Student: The target is a RAP domain-containing protein from Emiliania huxleyi: MQGTEVTISRLQRSVAAALAAVQHGFEEEHLEPRTGYSLDLALPSSRVAVEVDGPSHFLLPDGRDVRKPNGPTLLKRRLLAAAGWRVISVPFYEWDGFATANERHTYLQGLLG

The starting design is a 63-residue minibinder: SRAEEIAYYERERREIKALIADSKEKLAKSEDPTIRRALKQTIRDAQRNLRKVERILEELMRQ

Modelled complex:
């Protein structure tokens, strides 16, 4: 297992694989120059950012179903929007619920439409 | 329960304080007027929310 490059989440790799099946020409880990953020999956020509939000991007539930994004995630979305990006969130709790590749493809196509 | 509510709002307070600090740090480094305006608005909104959360916590702890 290699250092930091193997810490790219299994979730992000799964979303990237599915995105490749339905979308041509996206970039991984795109550095956005106005904000300094690295975008998980970017479509620069259409200025769409697909952000893969794992559990660390949300407030943890303390006995409740809490799906509220944490402060850093909200700030990133707000600043990217201010910089002219259409930000699409793919949260783990939606992605992990799909049983088939076809469900995942349909989900992404709906989000990108 | 009240204990669960207190724990919830204590977490909100920590998250809001962290957001304010992160936004101020980014504001000190940014030269982009659009990004700076978004950061300033974020700080103002977060400070307002922090005051609301602190009031809620004071009321919950008074019991």
């Amino acid at each position: 297992m290699q250092g930091t490059e193997v810490t790219i989440s299994r979730l992000q790799r799964s979303v990237a694989a599915a995105l490749a099946a339905v979308q041509h020409g996206f970039e991984e880990e795109h550095l956005e120059p106005r904000t300094g953020y690295s975008l998980d999956l970017a479509l620069p020509s259409s200025r769409v950012a697909v952000e893969v939000d794992g559990p660390s991007h949300f407030l943890l539930p303390d006995g409740r179903d809490v799906r509220k994004p944490n402060g850093p995630t909200l700030l990133k979305r707000r600043l990217l929007a201010a910089a002219g990006w259409r930000v699409i969130s793919v949260p783990f709790y939606e992605w992990d619920g799909f049983a088939t590749a076809n469900e995942r493809h349909t989900y992404l196509q709906g989000l990108l439409g | 329960s009240r204990a669960e509510e207190i724990a919830y709002y204590e977490r909100e307070r920590r998250e809001i304080k962290a957001l304010i600090a992160d936004s101020k740090e980014k504001l000190a480094k940014s030269e982009d007027p659009t990004i700076r305006r978004a950061l300033k608005q974020t700080i103002r909104d977060a400070q307002r929310n922090l005051r609301k959360v602190e009031r809620i916590l004071e009321e919950l702890m008074r019991q």

What is the site like?

Tutor: All structures and binding effects here are computed predictions rather than measurements. The target offers a helical surface running from Gly71 and Pro72 past Leu75 and Leu79 to Ala82, with Tyr37 and Leu59 nearby. Charged target residues border it, including Arg34, Asp62, Arg64, Lys68 and Arg78. The binder lays two helices and their connecting loop against this site.

Student: How does the binder mutant Gln41→Glu/Thr42→Leu compare with the start?

Tutor: Its predicted affinity is lower. On the second helix, Thr42 hydrogen-bonds to target Arg78. Leucine gives up that bond, although it packs against both Arg78 and target Leu75. Position 41 only grazes Arg78 with either side chain. The lost bond may matter, but the two substitutions cannot be separated.

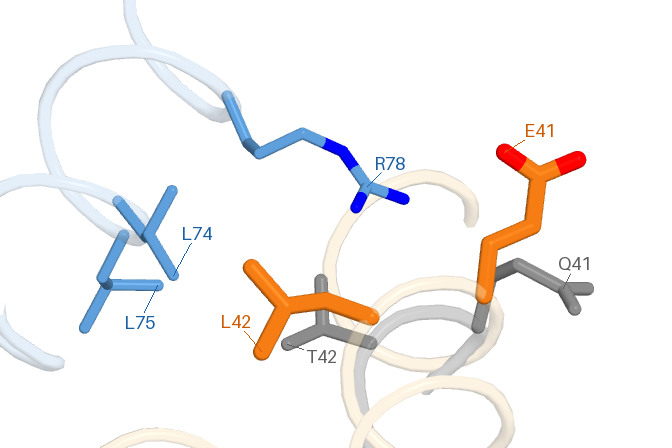
Gln41→Glu/Thr42→Leu near target Leu75 and Arg78, with old side chains gray, new ones orange and target residues blue. Here and below, any dashes link polar atoms that lie close in one sampled model; the description keeps to bonds found in a majority of the models.

Student: What about Glu15→His/Thr42→Leu?

Tutor: It underperforms in silico. On the first helix, histidine keeps glutamate's contact with target Leu59 and adds target Asn70. Leu42 again trades a hydrogen bond for packing, and binder Thr34 loses its contact with target Ala82. New contacts alone do not ensure improvement.

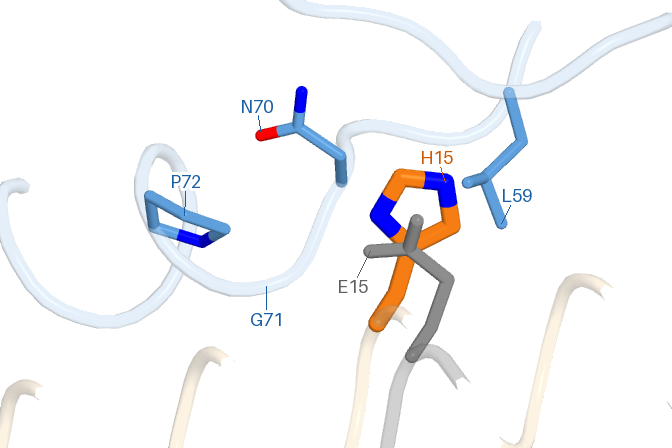
Glu15→His beside target Leu59 and Asn70.

Student: And Tyr8→Asp/Thr42→Glu?

Tutor: This is a far poorer predicted binder. Tyr8, on the first helix, rests against target Arg64, whereas aspartate sits near target Asp62, where like charges probably repel. Glu42 forms a salt bridge with target Arg78, but binder Glu12, Glu15 and Lys26 all lose contacts, suggesting that the first helix is unsettled.

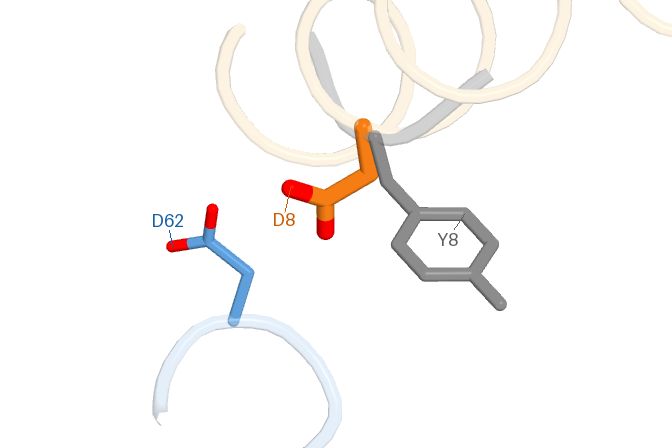
Tyr8→Asp near target Asp62, with the old binder laid onto the new pose.

Student: What happens with Glu15→Pro/Asp32→Ala?

Tutor: Predicted affinity is far lower, and no reliable bound arrangement emerges. Asp32, in the binder's loop, normally forms a salt bridge with target Arg34, which alanine cannot do. Proline also tends to disrupt helices, so either substitution could be responsible.

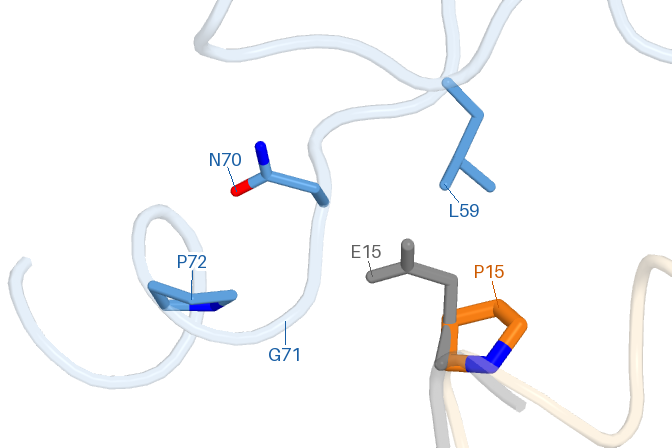
Glu15→Pro near target Leu59, Asn70 and Gly71.

Student: How does Thr34→Leu/Ala38→Val fare?

Tutor: It is expected to hurt greatly. On the second helix, Leu34 keeps threonine's contact with target Ala82. Val38 packs against target Arg78, Leu79 and Ala82, which alanine only skims, and binder Ile35 gains packing with Leu79. These contacts do not explain the loss.

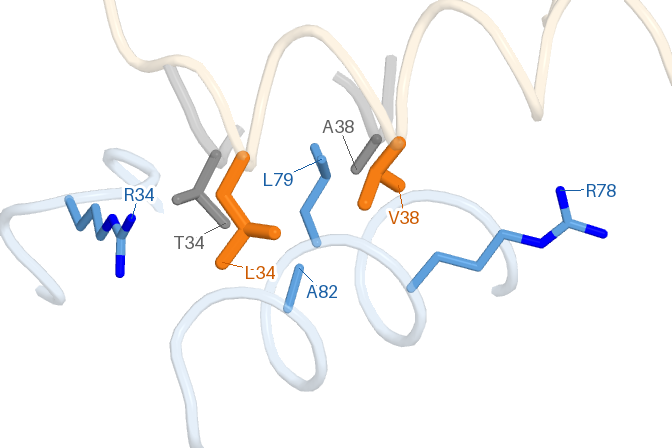
Thr34→Leu/Ala38→Val with target Arg34, Arg78, Leu79 and Ala82.

Student: What does Lys26→Met/Thr34→Tyr do?

Tutor: The pair is expected to reduce affinity. The long side chain of Lys26, on the first helix, lies against target Tyr37 and Leu75, while methionine contacts target Leu79 instead. Tyr34 hardly reaches target Ala82, where threonine packs. Either loss of packing could contribute.

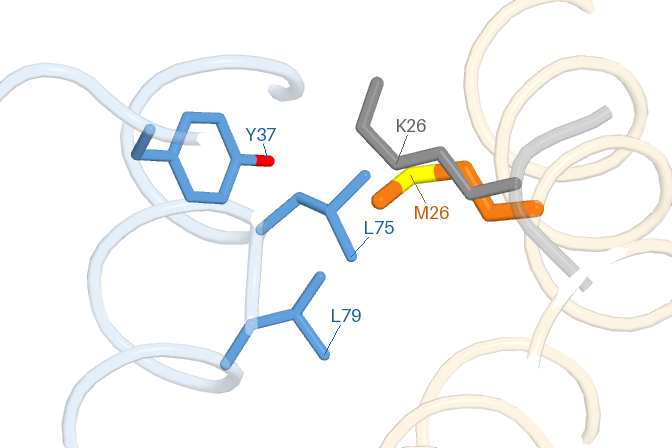
Lys26→Met among target Tyr37, Leu75 and Leu79.

Student: What about Glu4→Asp/Asp32→Ser?

Tutor: It underperforms badly in silico and cannot be placed on the target with confidence. Binder Glu4 has no stable target contact to lose, so suspicion falls on Ser32, which lacks the charge to pair with target Arg34.

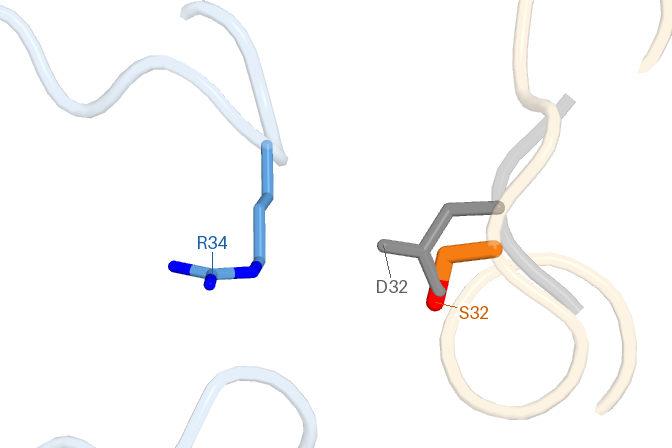
Asp32→Ser beside target Arg34.

Student: And Thr34→Ile/Ile35→Tyr?

Tutor: It is a much poorer predicted binder, with an uncertain placement. Binder Ile35 lightly brushes target Arg34, Thr35, Leu79, Ala82 and Ala83, and a tyrosine ring may be too bulky for that space. Replacing binder Thr34, next to Ala82, could also contribute.

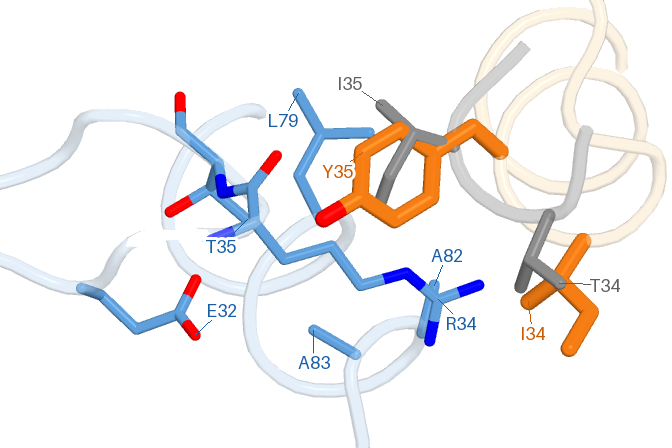
Thr34→Ile/Ile35→Tyr near target Arg34, Thr35, Leu79 and Ala82.

Student: How does Glu15→Ser/Asp32→Gly compare?

Tutor: Its predicted affinity is much lower. Ser15 exchanges packing against target Leu59 for a hydrogen bond to the backbone of target Gly71, and binder Glu12 takes up contact with Leu59. Gly32 makes no lasting target contact. Losing the salt bridge to target Arg34, perhaps with a floppier loop, plausibly outweighs those gains.

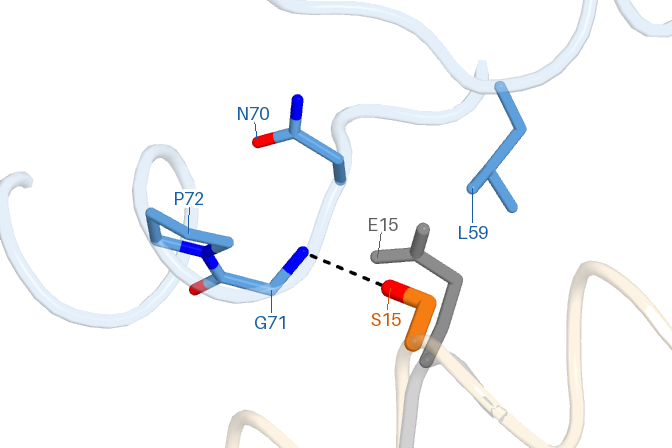
Glu15→Ser with target Leu59 and Gly71.

Student: What comes of Glu4→Tyr/Leu39→Met?

Tutor: It is expected to reduce affinity sharply. Position 4 still has no steady partner, Met39 on the second helix meets target Leu79 as leucine does, and binder Thr42 gains contact with target Leu75. Nothing in these contacts accounts for so large a drop.

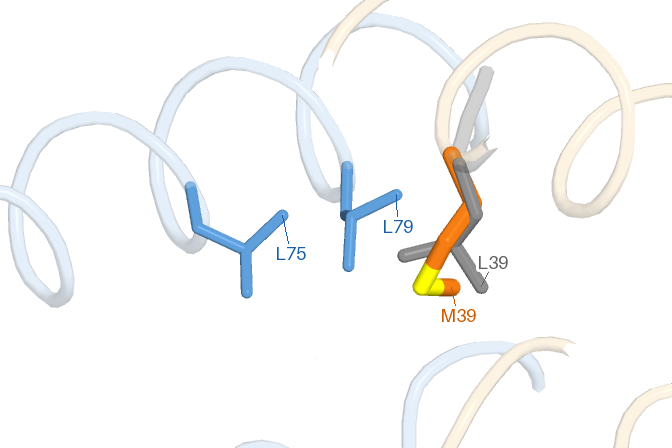
Leu39→Met beside target Leu75 and Leu79.

Student: And Thr34→Val/Thr42→Ile?

Tutor: Predicted affinity is about the same, so the start remains the best design so far. Val34 retains contact with target Ala82. Ile42 loses the hydrogen bond to target Arg78 but packs against it and target Leu75. Both replacements share threonine's branched shape, and added packing may offset the missing bond.

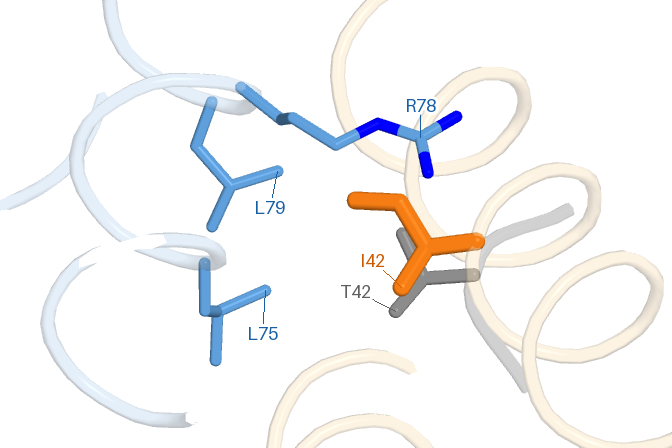
Thr42→Ile with target Leu75, Arg78 and Leu79.

Student: What about Glu15→Thr/Asp32→Gln?

Tutor: This mutant underperforms severely in silico, yielding no trustworthy complex. Neutral glutamine cannot replace the salt bridge to target Arg34, and threonine, near target Leu59, is shorter and less suited to a helix than glutamate. Both are plausible causes.

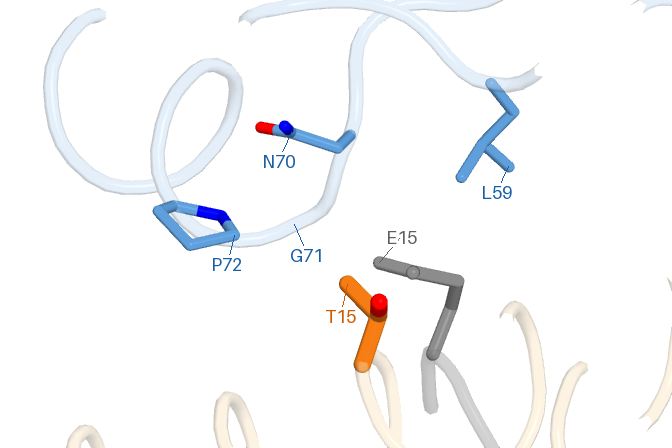
Glu15→Thr near target Leu59, Asn70 and Gly71.

Student: How does Arg11→Val/Ile35→Tyr do?

Tutor: It is expected to hurt substantially, and its binding geometry is unresolved. Arg11, on the first helix, packs against target Leu60 and hydrogen-bonds to its backbone, a bond that valine's side chain cannot make. Binder Tyr35 may again crowd its surroundings.

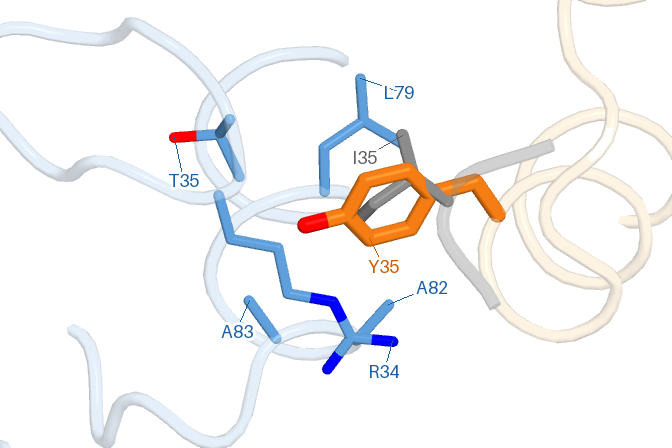
Ile35→Tyr among target Arg34, Thr35, Leu79 and Ala83.

Student: What happens with Leu19→Lys/Asp45→Thr?

Tutor: Predicted affinity is far lower, with no dependable pose. Leu19, on the first helix, covers target Gly71 and Leu75, so lysine would bring charge onto a nonpolar patch. On the second helix, replacing Asp45 removes a salt bridge to target Arg78. Either could be costly.

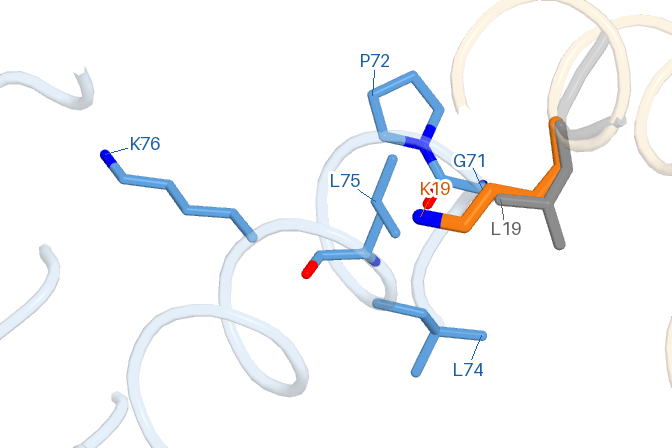
Leu19→Lys near target Gly71 and Leu75, with the mutant laid onto the earlier design's pose.

Student: And Glu12→Met/Glu15→Phe?

Tutor: That makes a far poorer predicted binder, whose position on the target is unclear. Methionine cannot keep Glu12's salt bridge to target Lys68, and phenylalanine would put a large ring where Glu15 meets target Leu59. This partly polar region may not suit the hydrophobic pair.

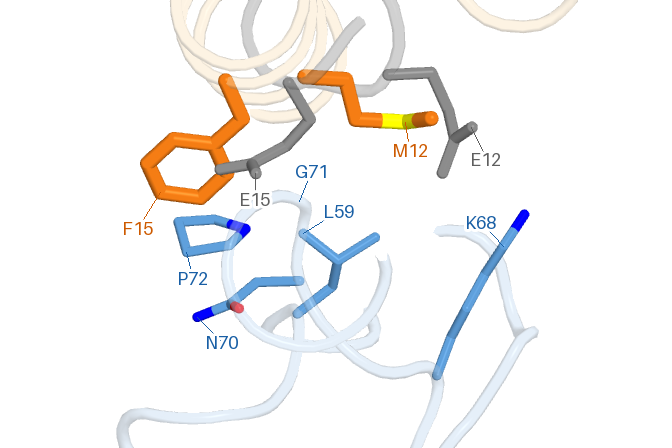
Glu12→Met/Glu15→Phe with target Leu59, Lys68 and Asn70.

Student: What does Glu12→Arg/Lys26→Arg do?

Tutor: It performs about as well as the start in silico and is not carried forward. Arg12 loses the bridge to target Lys68 and only brushes target Leu59, which binder Glu15 no longer packs against. Arg26 keeps target Tyr37 but loses target Leu75. Those lost contacts appear dispensable here.

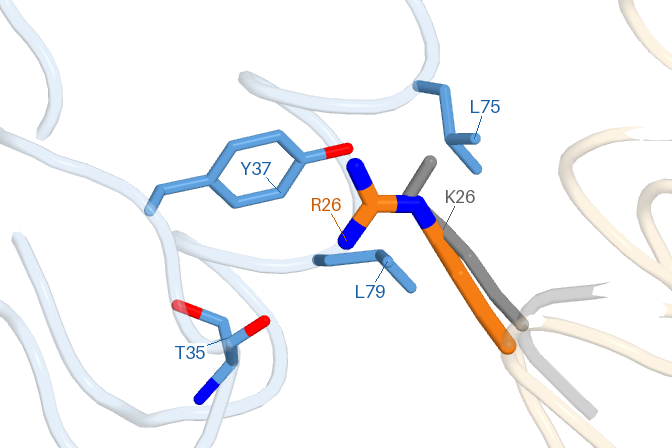
Lys26→Arg near target Thr35, Tyr37 and Leu75.

Student: How does Tyr8→His/Asp22→Leu fare?

Tutor: It outperforms the start in silico and becomes the best design so far. Asp22, on the first helix, scarcely reaches target Leu75, whereas leucine packs against both Leu75 and target Pro72. His8 gives up tyrosine's contact with target Arg64 without finding a steady partner. Matching a nonpolar patch with a nonpolar side chain is the likelier benefit, though neither substitution is tested alone. Both are carried forward.

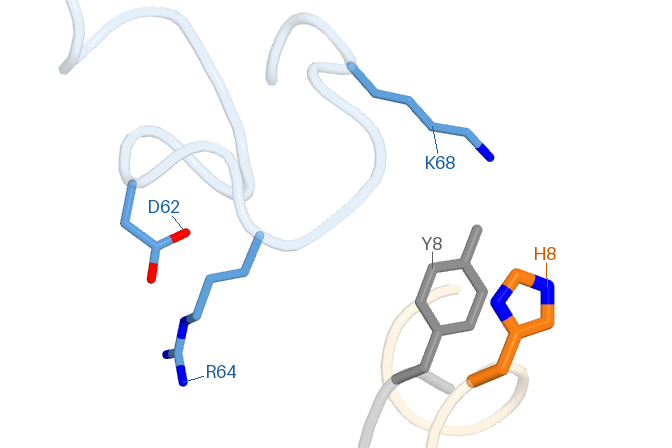
Tyr8→His with target Asp62, Arg64 and Lys68.

Student: On that design, what about Glu15→His/Thr42→Lys?

Tutor: It is expected to reduce affinity greatly, and the modelled complex is unreliable. In the best design so far, Thr42 lightly touches target Leu75 and Arg78, so lysine could be repelled by the arginine. Histidine replacing Glu15 beside target Leu59 may share the blame.

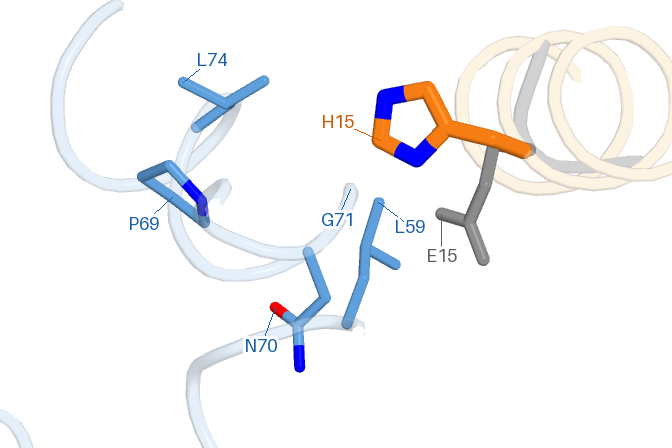
Glu15→His near target Leu59 and Asn70, with the mutant laid onto the earlier design's pose.

Student: And Glu5→Asp/Thr42→Leu?

Tutor: Predicted affinity is higher than for the best design so far, and both substitutions are kept. Early in the first helix, Glu5 has no steady partner, but Asp5 forms a salt bridge with target Arg64. Leu42 packs against target Arg78. Binder Arg11 gains a hydrogen bond to the backbone of target Leu60, while binder Leu19 and Thr34 lose packing with target Leu75 and Ala82, respectively.

Leu42 also appears in poorer predicted binders, but here the threonine it replaces has no hydrogen bond to lose. That context, or Asp5, may explain the difference.

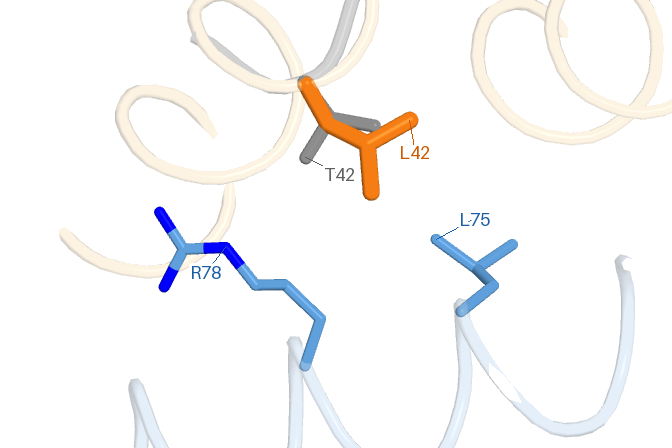
Thr42→Leu beside target Leu75 and Arg78.

Student: Which design is best overall?

Tutor: The one carrying Glu5→Asp/Tyr8→His/Asp22→Leu/Thr42→Leu. It is a far better predicted binder than the start, and its interface is modelled with confidence. Its sequence is: SRAEDIAHYERERREIKALIALSKEKLAKSEDPTIRRALKQLIRDAQRNLRKVERILEELMRQ

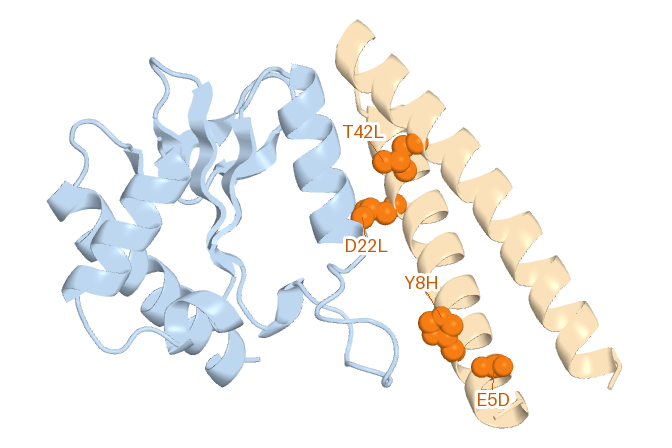
The final complex, with the target pale blue, the binder pale orange and side chains that differ from the start as orange spheres.

Student: So what does this target want from a binder?

Tutor: The predictions favor a nonpolar center, with binder Leu19 on target Gly71, Leu22 on target Pro72 and Leu75, Leu39 on target Leu79, and Leu42 along target Arg78.

They favor polar partners around it. At one end, binder Asp5 pairs with target Arg64, His8 now hydrogen-bonds to target Asp62, and Arg11 reaches target Asp62, Asp65 and the Leu60 backbone. At the other, binder Asp32 pairs with target Arg34, Ile35 fits against target Arg34, Thr35 and Ala83, and a long basic side chain at binder position 26 lies on target Tyr37.

The predictions disfavor removing the binder's acidic side chain at 32, replacing Glu15, putting tyrosine at 35 or aspartate at 8, and placing lysine at 19 or 42. Because the substitutions come in pairs, each preference is an inference, firmest where the pattern recurs, as it does for binder Asp32.